A nanobody against a DNA helicase from Pteriomorphia

The target was a DNA 3'-5' helicase from Pteriomorphia, or possibly one domain of it, and the binder was a 125-residue nanobody.

Target sequence: MAAPIETVASSLGIKLKPQQLEILQSLLDWKDCMAVLPTGFGKSLPYQLFPLIQRERGRNGIVLVCCPLISLMKDQVERANAINGVTAAYKGQGLDREILSGKIDIVFASPESLLGDKLMNIFTRKHFENGLVTLENCDPSFQMYLYLQ

Starting nanobody: QVQLVESGGGVVQTGDSLMLSCTVSGHTVSELSMGWFRQTPRKQREFVAAIFSITGLTIYGNSVKGRFTVSRDNAKNMVYLRMNSLKPEDTAVYFCAVPEGGLSSVRYPDRYGYWGQGTQVTVSS

Backbone model:
């Protein structure tokens, strides 16, 4: 497990903190995880790197992030897309076909979309066995809930 | 309709610095993510740098990271590419560009719908 993480981190010039490594390892082991980290700690980095690490392992790695605010989704999509090799989008951005086909590594959606949107229901059912990780980001300040399906 | 005009290109020596400008009209630059690309004859356009509209984050191609800086001036509606420590390998036509709506990655030239005409940068050894 350490070699794929090190390969990806080295290629991006990133050094993971011990707590970020712990979260990332839980994701890679498909374990539920509750991460409570301070603002600015970099709690997004584990799930931002997850698709790249799975790809390095020859696997699919799609991340679904539940986010309650459209402004937060837009910000996080830009931050994720700033990482070389990562593609991110939010539901409502006009990329529904790409989301459904699995071409987007990290998908942000509101609780309302996840519960009531037909496309999101199809997406979650389609990708559930292909490495879909569902995260809940209710507060960008200090909490992140990880729900693996 | 968005229009883009690059300027500031020229002939410089290895090790020199140069700043390219991209004048944006028909839209407010603060609402646009913007990319810089370069092209040599018979090659595809190479990603150089980008600046994101909301966060203001900047990203760079591996060959220019640490040497080039992208920035924007919202008051002048301009985007800049500051190129330091220039090498002969940096010789190219440089383009600024604006992504099409619904863009999932700013590194790929096929994700951009609006392009300037380009400005030539030539670095002599």
């Amino acid at each position: 497990m350490a070699a794929p993480i090190e390969t990806v981190a080295s290629s991006l010039g990133i050094k993971l903190k011990p707590q970020q490594l712990e979260i990332l390892q839980s994701l890679l082991d498909w374990k539920d995880c509750m991460a409570v980290l301070p603002t600015g700690f970099g709690k997004s980095l584990p799930y931002q790197l997850f698709p790249l690490i799975q790809r390095e392992r020859g696997r699919n790695g799609i991340v679904l992030v539940c986010c309650p605010l459209i402004s937060l989704m837009k910000d996080q999509v830009e931050r994720a897309n700033a990482i070389n090799g990562v593609t991110a989008a939010y539901k409502g951005q006009g990329l529904d076909r790409e989301i459904l086909s699995g071409k987007i590594d990290i998908v942000f959606a509101s609780p309302e979309s996840l519960l009531g949107d037909k496309l999101m229901n199809i997406f979650t059912r389609k990708h559930f066995e292909n490495g879909l990780v569902t995260l809940e980001n209710c507060d960008p300040s200090f909490q992140m809930y990880l729900y693996l399906q | 309709q968005v229009q883009l005009v690059e300027s500031g290109g020229g002939v410089v020596q290895t090790g020199d610095s140069l700043m390219l400008s991209c004048t944006v009209s028909g839209h407010t630059v603060s609402e646009l993510s913007m990319g810089w690309f370069r092209q040599t004859p018979r090659k595809q356009r190479e990603f150089v740098a980008a600046i994101f509209s909301i966060t203001g984050l900047t990203i760079y191609g591996n060959s220019v990271k640490g040497r080039f800086t992208v920035s924007r001036d919202n008051a002048k509606n301009m985007v800049y590419l500051r190129m330091n420590s220039l090498k002969p390998e940096d010789t190219a036509v440089y383009f600024c560009a604006v992504p099409e709506g619904g863009l999932s990655s700013v590194r790929y030239p096929d994700r951009y719908g609006y392009w300037g005409q380009g400005t030539q940068v030539t670095v002599s050894s």

Residues are numbered sequentially along each chain, without an antibody numbering scheme. All structures were computed, and every binding outcome is a prediction drawn from those models, not a measurement.

The site centered on a helical stretch of the target bearing K74, D75, E78, R79, N81 and A82, near strand residue T87, loop residues N84, Q93, L95 and I104, and helical E98. The nanobody's CDR2 lay along that stretch, with S53, I54 and T55 hydrogen-bonded to target E78, while CDR3 met target N81, A82 and N84. The starting design served as the first lead.

1. With the CDR2 swaps S53E, I54S and L57A, the predicted affinity for the target fell sharply. In the lead, S53 hydrogen-bonded to target E78, I54 rested against K74 and E78, and L57 lay on R79. The mutant could not be placed reliably on the target. A new carboxylate beside E78 may have been repelled, and the smaller side chains may have covered the helix poorly, but the effects could not be separated.

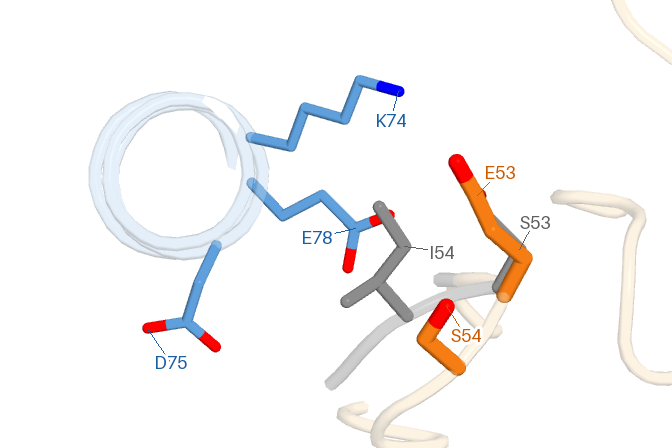
Swaps I54S and S53E, laid onto the earlier design's pose near target K74, D75 and E78, with old side chains gray, new ones orange and target residues blue. The close-ups each come from a single predicted structure, whose polar contacts are dashed; the text goes by what most predictions agree on, which may be fewer bonds.

2. The S104W mutant, altered in CDR3, outperformed the current lead in predicted binding. The serine had made a backbone hydrogen bond to target N81, whereas the tryptophan settled against target T87, L95, E98, K103 and I104. Burying a broad ring on this partly nonpolar patch probably outweighed the lost bond. The mutant became the lead.

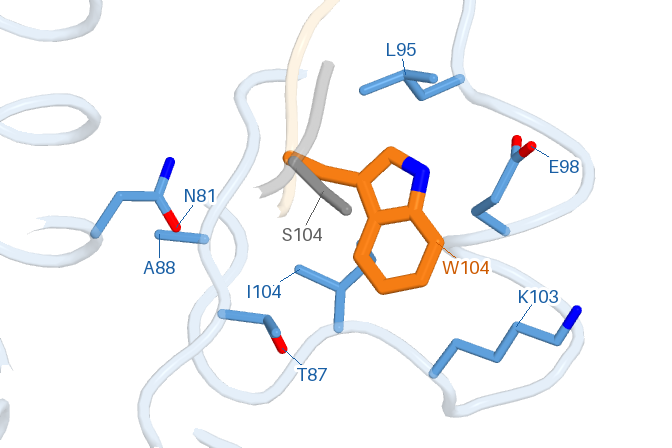
Swap S104W with target N81, T87, A88, L95, E98, K103 and I104.

3. Of the current lead and the mutant combining L103Y, W104F and S105R in CDR3, the better predicted binder was the mutant. Y103 kept the leucine's backbone hydrogen bond to target Q93, and R105, like the serine, only grazed T87. F104 retained target T87, L95, E98 and I104 but no longer reached K103. The contacts did not explain the gain, and no single swap could be credited. All three were carried forward.

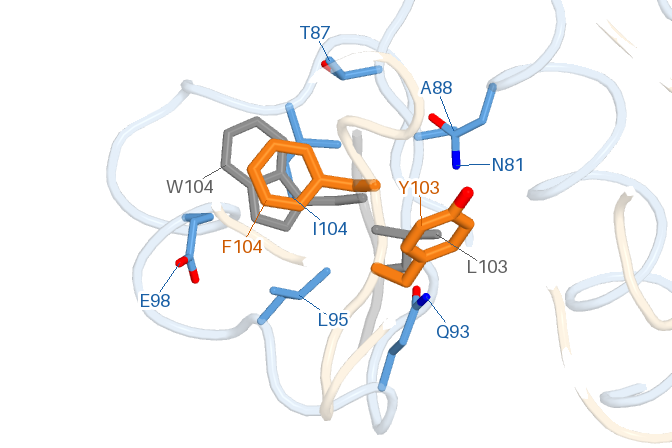
Swaps W104F and L103Y with target N81, T87, A88, Q93, L95, E98 and I104.

4. Placed in the current lead, the CDR3 swap G102K appeared unfavorable to modeled binding. The glycine had only brushed target Q93 and L95, while the lysine pressed against G94 and L95. The added contact brought no benefit, perhaps because the loop needed glycine's conformational freedom. The lead was retained.

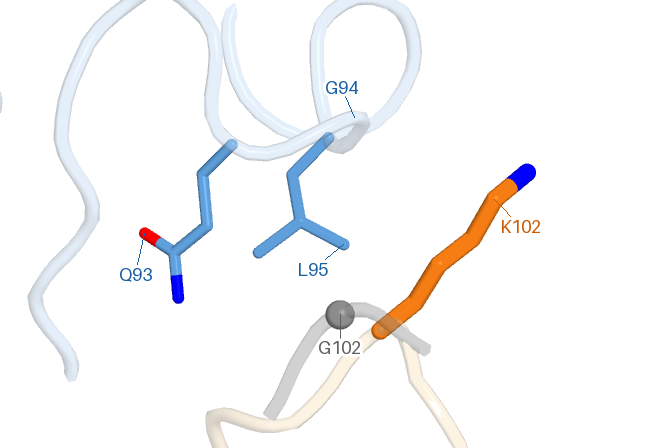
Swap G102K with target Q93, G94 and L95.

5. Checked in silico, the CDR2 swap F52W looked like a major downgrade. The phenylalanine had covered target E78, N81 and A82, and with tryptophan no dependable arrangement of the complex emerged. The larger ring may not have fitted the space against the helix.

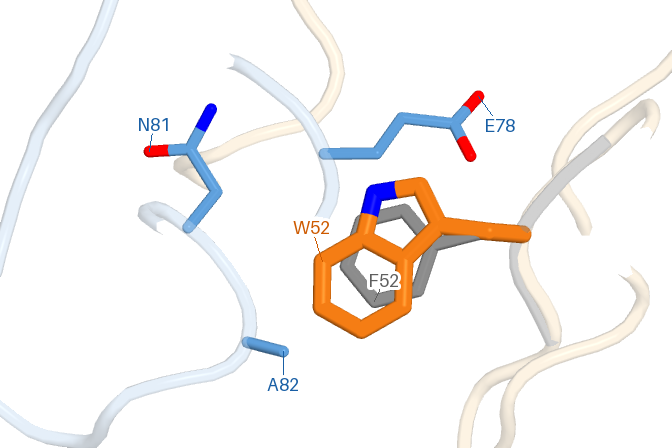
Swap F52W, laid onto the earlier design's pose, with target E78, N81 and A82.

6. The mutant carrying S33H, I54L and R107L was compared with the current lead, and its predicted binding was judged far worse. S33 in CDR1 had been at the fringe of target E78, and I54 had lain against K74 and E78. R107 in CDR3 had hydrogen-bonded to the backbone of target N81 and A82 and leaned on N84. The mutant's placement was uncertain. Leucine cannot supply arginine's side-chain hydrogen bonds, a plausible cause, although either of the other swaps could have contributed.

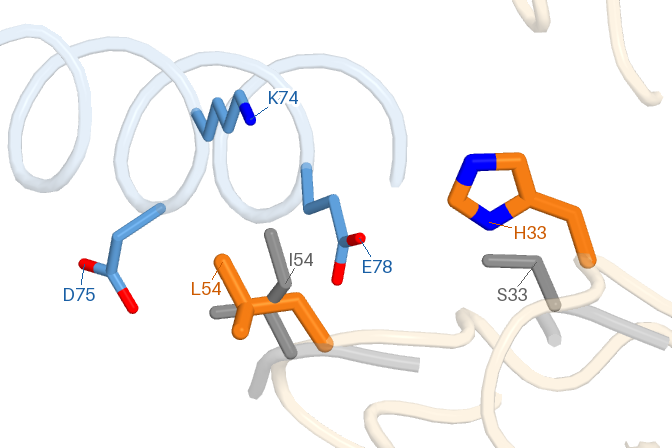
Swaps I54L and S33H with target K74, D75 and E78.

7. With G102Q, the computed affinity dropped. Where glycine had made only glancing contact, glutamine lay against target Q93 and formed a backbone hydrogen bond to it, but binder F104 lost touch with target E98. Together with the lysine result, this suggested that a long side chain here disturbed CDR3 more than its new contacts repaid.

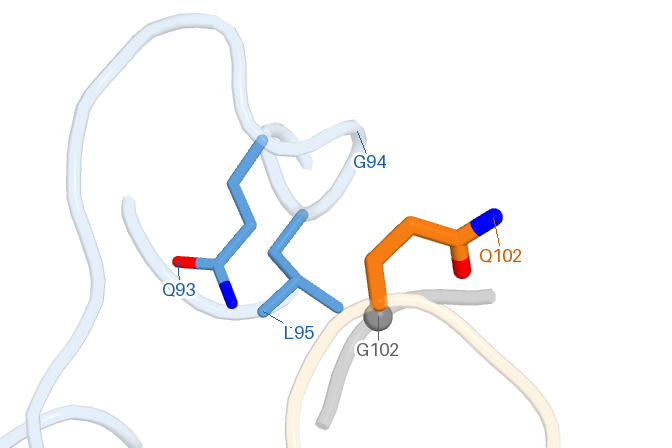
Swap G102Q with target Q93, G94 and L95.

8. The I59N mutant, altered in CDR2, fell far short of the current lead in predicted binding. The isoleucine had rested on target A82, whereas the asparagine hydrogen-bonded to the backbone of N81 and A82. Binder R107 lost its own bonds to that backbone and traded its packing on target N84 for a hydrogen bond, while binder L57 gained contact with A82. The asparagine seemed to compete with the arginine for the same partners, at the further cost of a nonpolar contact.

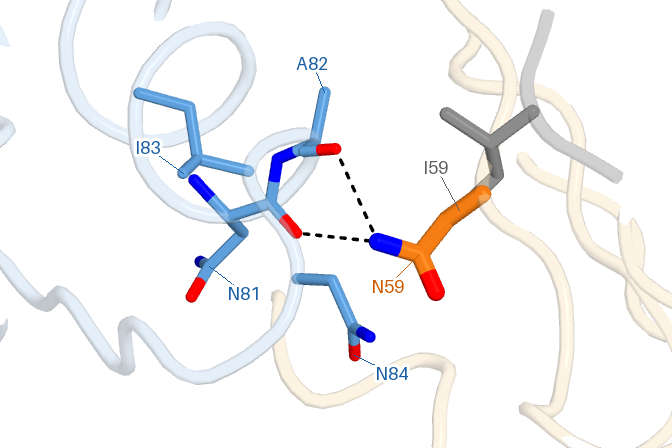
Swap I59N with target N81, A82, I83 and N84.

9. Between the current lead and the Y103L mutant, neither was the better predicted binder. The tyrosine had made a backbone hydrogen bond to target Q93, and the restored leucine made one to N81 instead. Since both acted through the backbone, the side chain apparently mattered little, which pointed to W104F, S105R or both as the source of the gain in mutant 3. Y103 stayed in the lead.

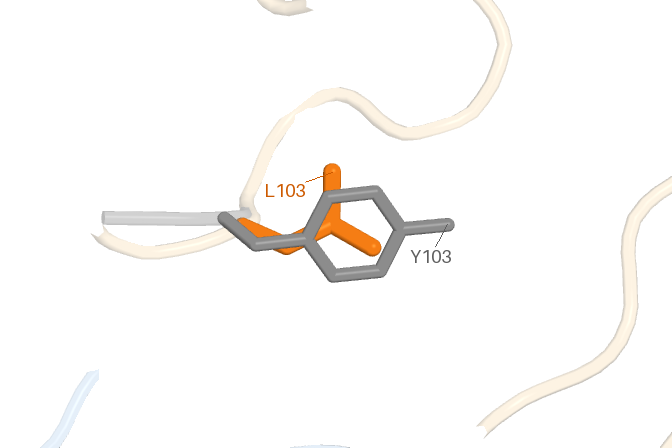
Swap Y103L, with no target residue close enough to be drawn.

10. In the current lead, F52I seemed highly unfavorable to modeled binding. The ring's contacts with target E78, N81 and A82 gave way to a complex with no trustworthy orientation. Isoleucine is also hydrophobic, but its branched shape probably could not stand in for a flat ring.

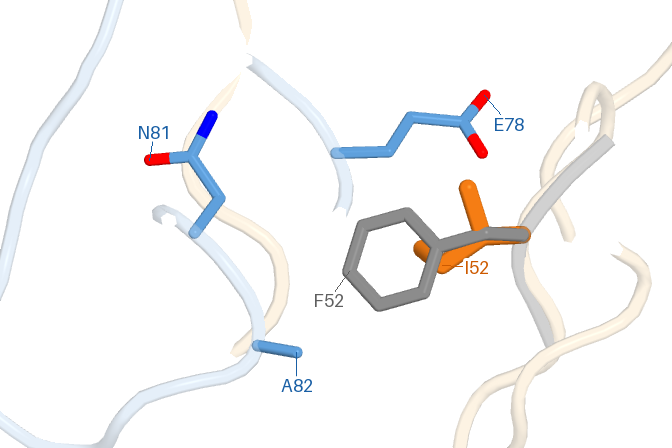
Swap F52I, laid onto the earlier design's pose, with target E78, N81 and A82.

11. Tested computationally, the CDR2 swap T55R came out as a severe downgrade. The threonine had touched target D75 and R79 and hydrogen-bonded to E78 through both backbone and side chain. No reliable binding mode was found for the mutant. Despite the acidic residues nearby, arginine may have been too long to replace the hydroxyl, and it could have been repelled by target R79.

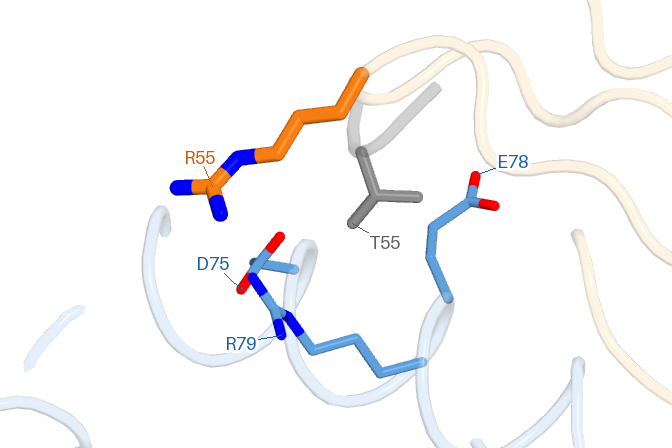
Swap T55R with target D75, E78 and R79.

12. The F52A mutant was weighed against the current lead, and its predicted binding was much worse. Alanine still touched target E78 but lost N81 and A82. In CDR3, Y103 gained contact with target E78 and a backbone hydrogen bond to N81, and G101 gained a backbone hydrogen bond to Q93. These additions evidently did not make up for the missing ring.

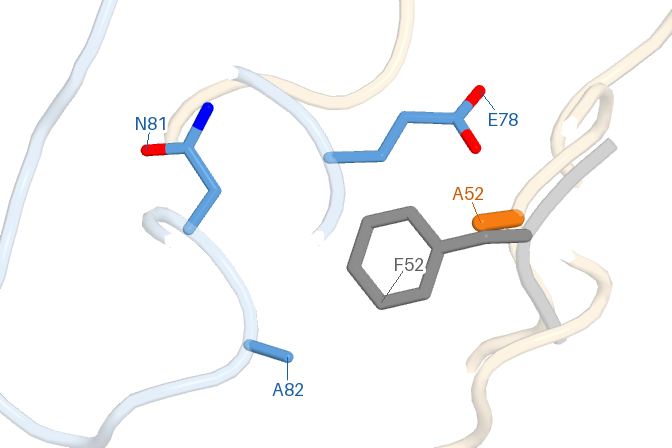
Swap F52A with target E78, N81 and A82.

13. With F52L, the expected affinity fell steeply. The phenylalanine's seat on target E78, N81 and A82 had no clear counterpart, because the mutant could not be positioned with confidence. Larger, smaller and aliphatic replacements had all fared badly, suggesting that both the size and the flatness of the ring mattered.

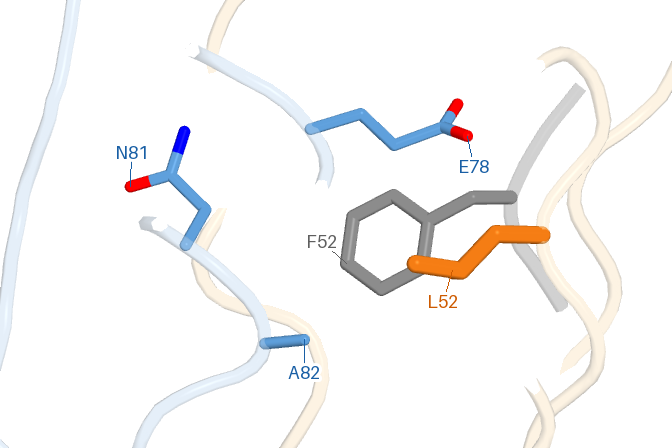
Swap F52L with target E78, N81 and A82.

14. The I54R mutant underperformed the current lead by a wide margin in predicted binding. Arginine kept the isoleucine's contacts with target K74 and E78, including the backbone hydrogen bond, and added a salt bridge to D75. However, the nanobody shifted on the target, and binder R107 lost its bond to the backbone of N81. The new ion pair may have come at the expense of the wider fit.

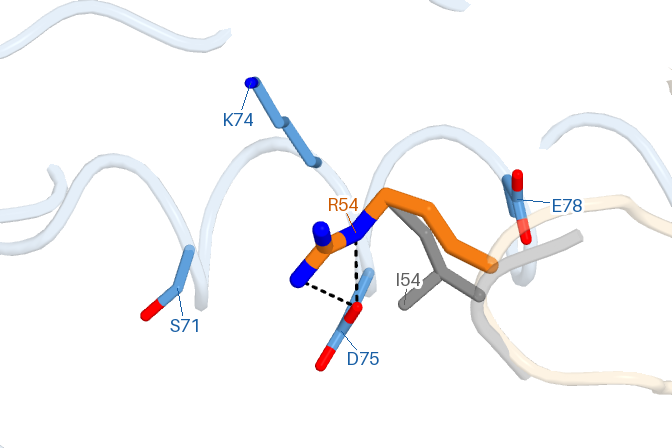
Swap I54R with target S71, K74, D75 and E78.

15. Of the current lead and the R107V mutant, the lead was by far the better predicted binder. The arginine had bonded to the backbone of target N81 and A82 and lain against N84, and with valine the model found no convincing placement. Like leucine in mutant 6, valine lacked the reach and hydrogen-bond donors that this spot appeared to require.

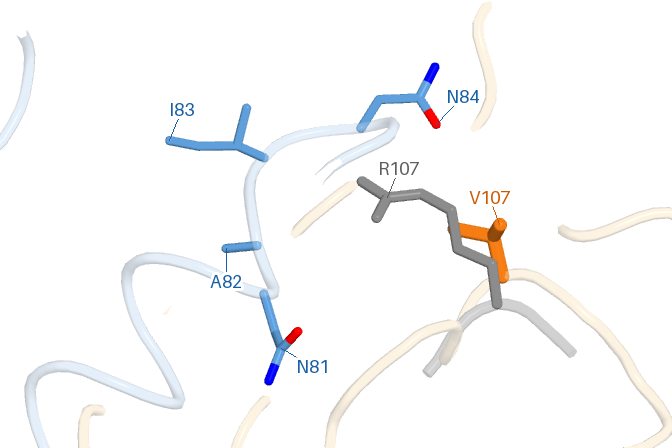
Swap R107V with target N81, A82, I83 and N84.

The best design overall was mutant 3, which differed from the start by L103Y, S104F and S105R. It was predicted to bind better than the starting nanobody, and its modeled interface, which included a salt bridge from binder R111 to target E98, was of moderate confidence.

Final nanobody: QVQLVESGGGVVQTGDSLMLSCTVSGHTVSELSMGWFRQTPRKQREFVAAIFSITGLTIYGNSVKGRFTVSRDNAKNMVYLRMNSLKPEDTAVYFCAVPEGGYFRVRYPDRYGYWGQGTQVTVSS

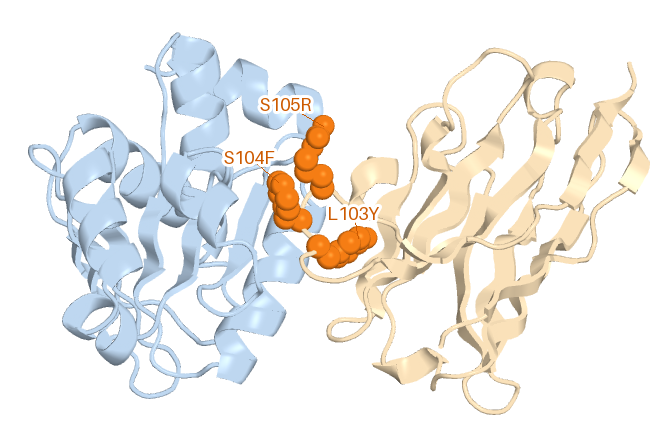
The whole final complex, with the target pale blue, the binder pale orange and side chains that differ from the start as orange spheres.

The predictions favored a binder that kept CDR2 closely fitted to the target helix. That meant phenylalanine at 52 over target E78, N81 and A82, small hydroxyl side chains at 53 and 55 bonded to E78, and aliphatic residues at 54, 57 and 59, although 53 and 57 were never varied alone. In CDR3, they favored arginine at 107 for the backbone of target N81 and A82, glycine at 102, and an aromatic ring at 104 on the patch formed by target T87, L95, E98 and I104. Position 103 accepted either tyrosine or leucine. They argued against replacing binder F52 or R107, putting arginine at 54 or 55 or a long side chain at 102, and adding a polar residue at 59 that competed with R107.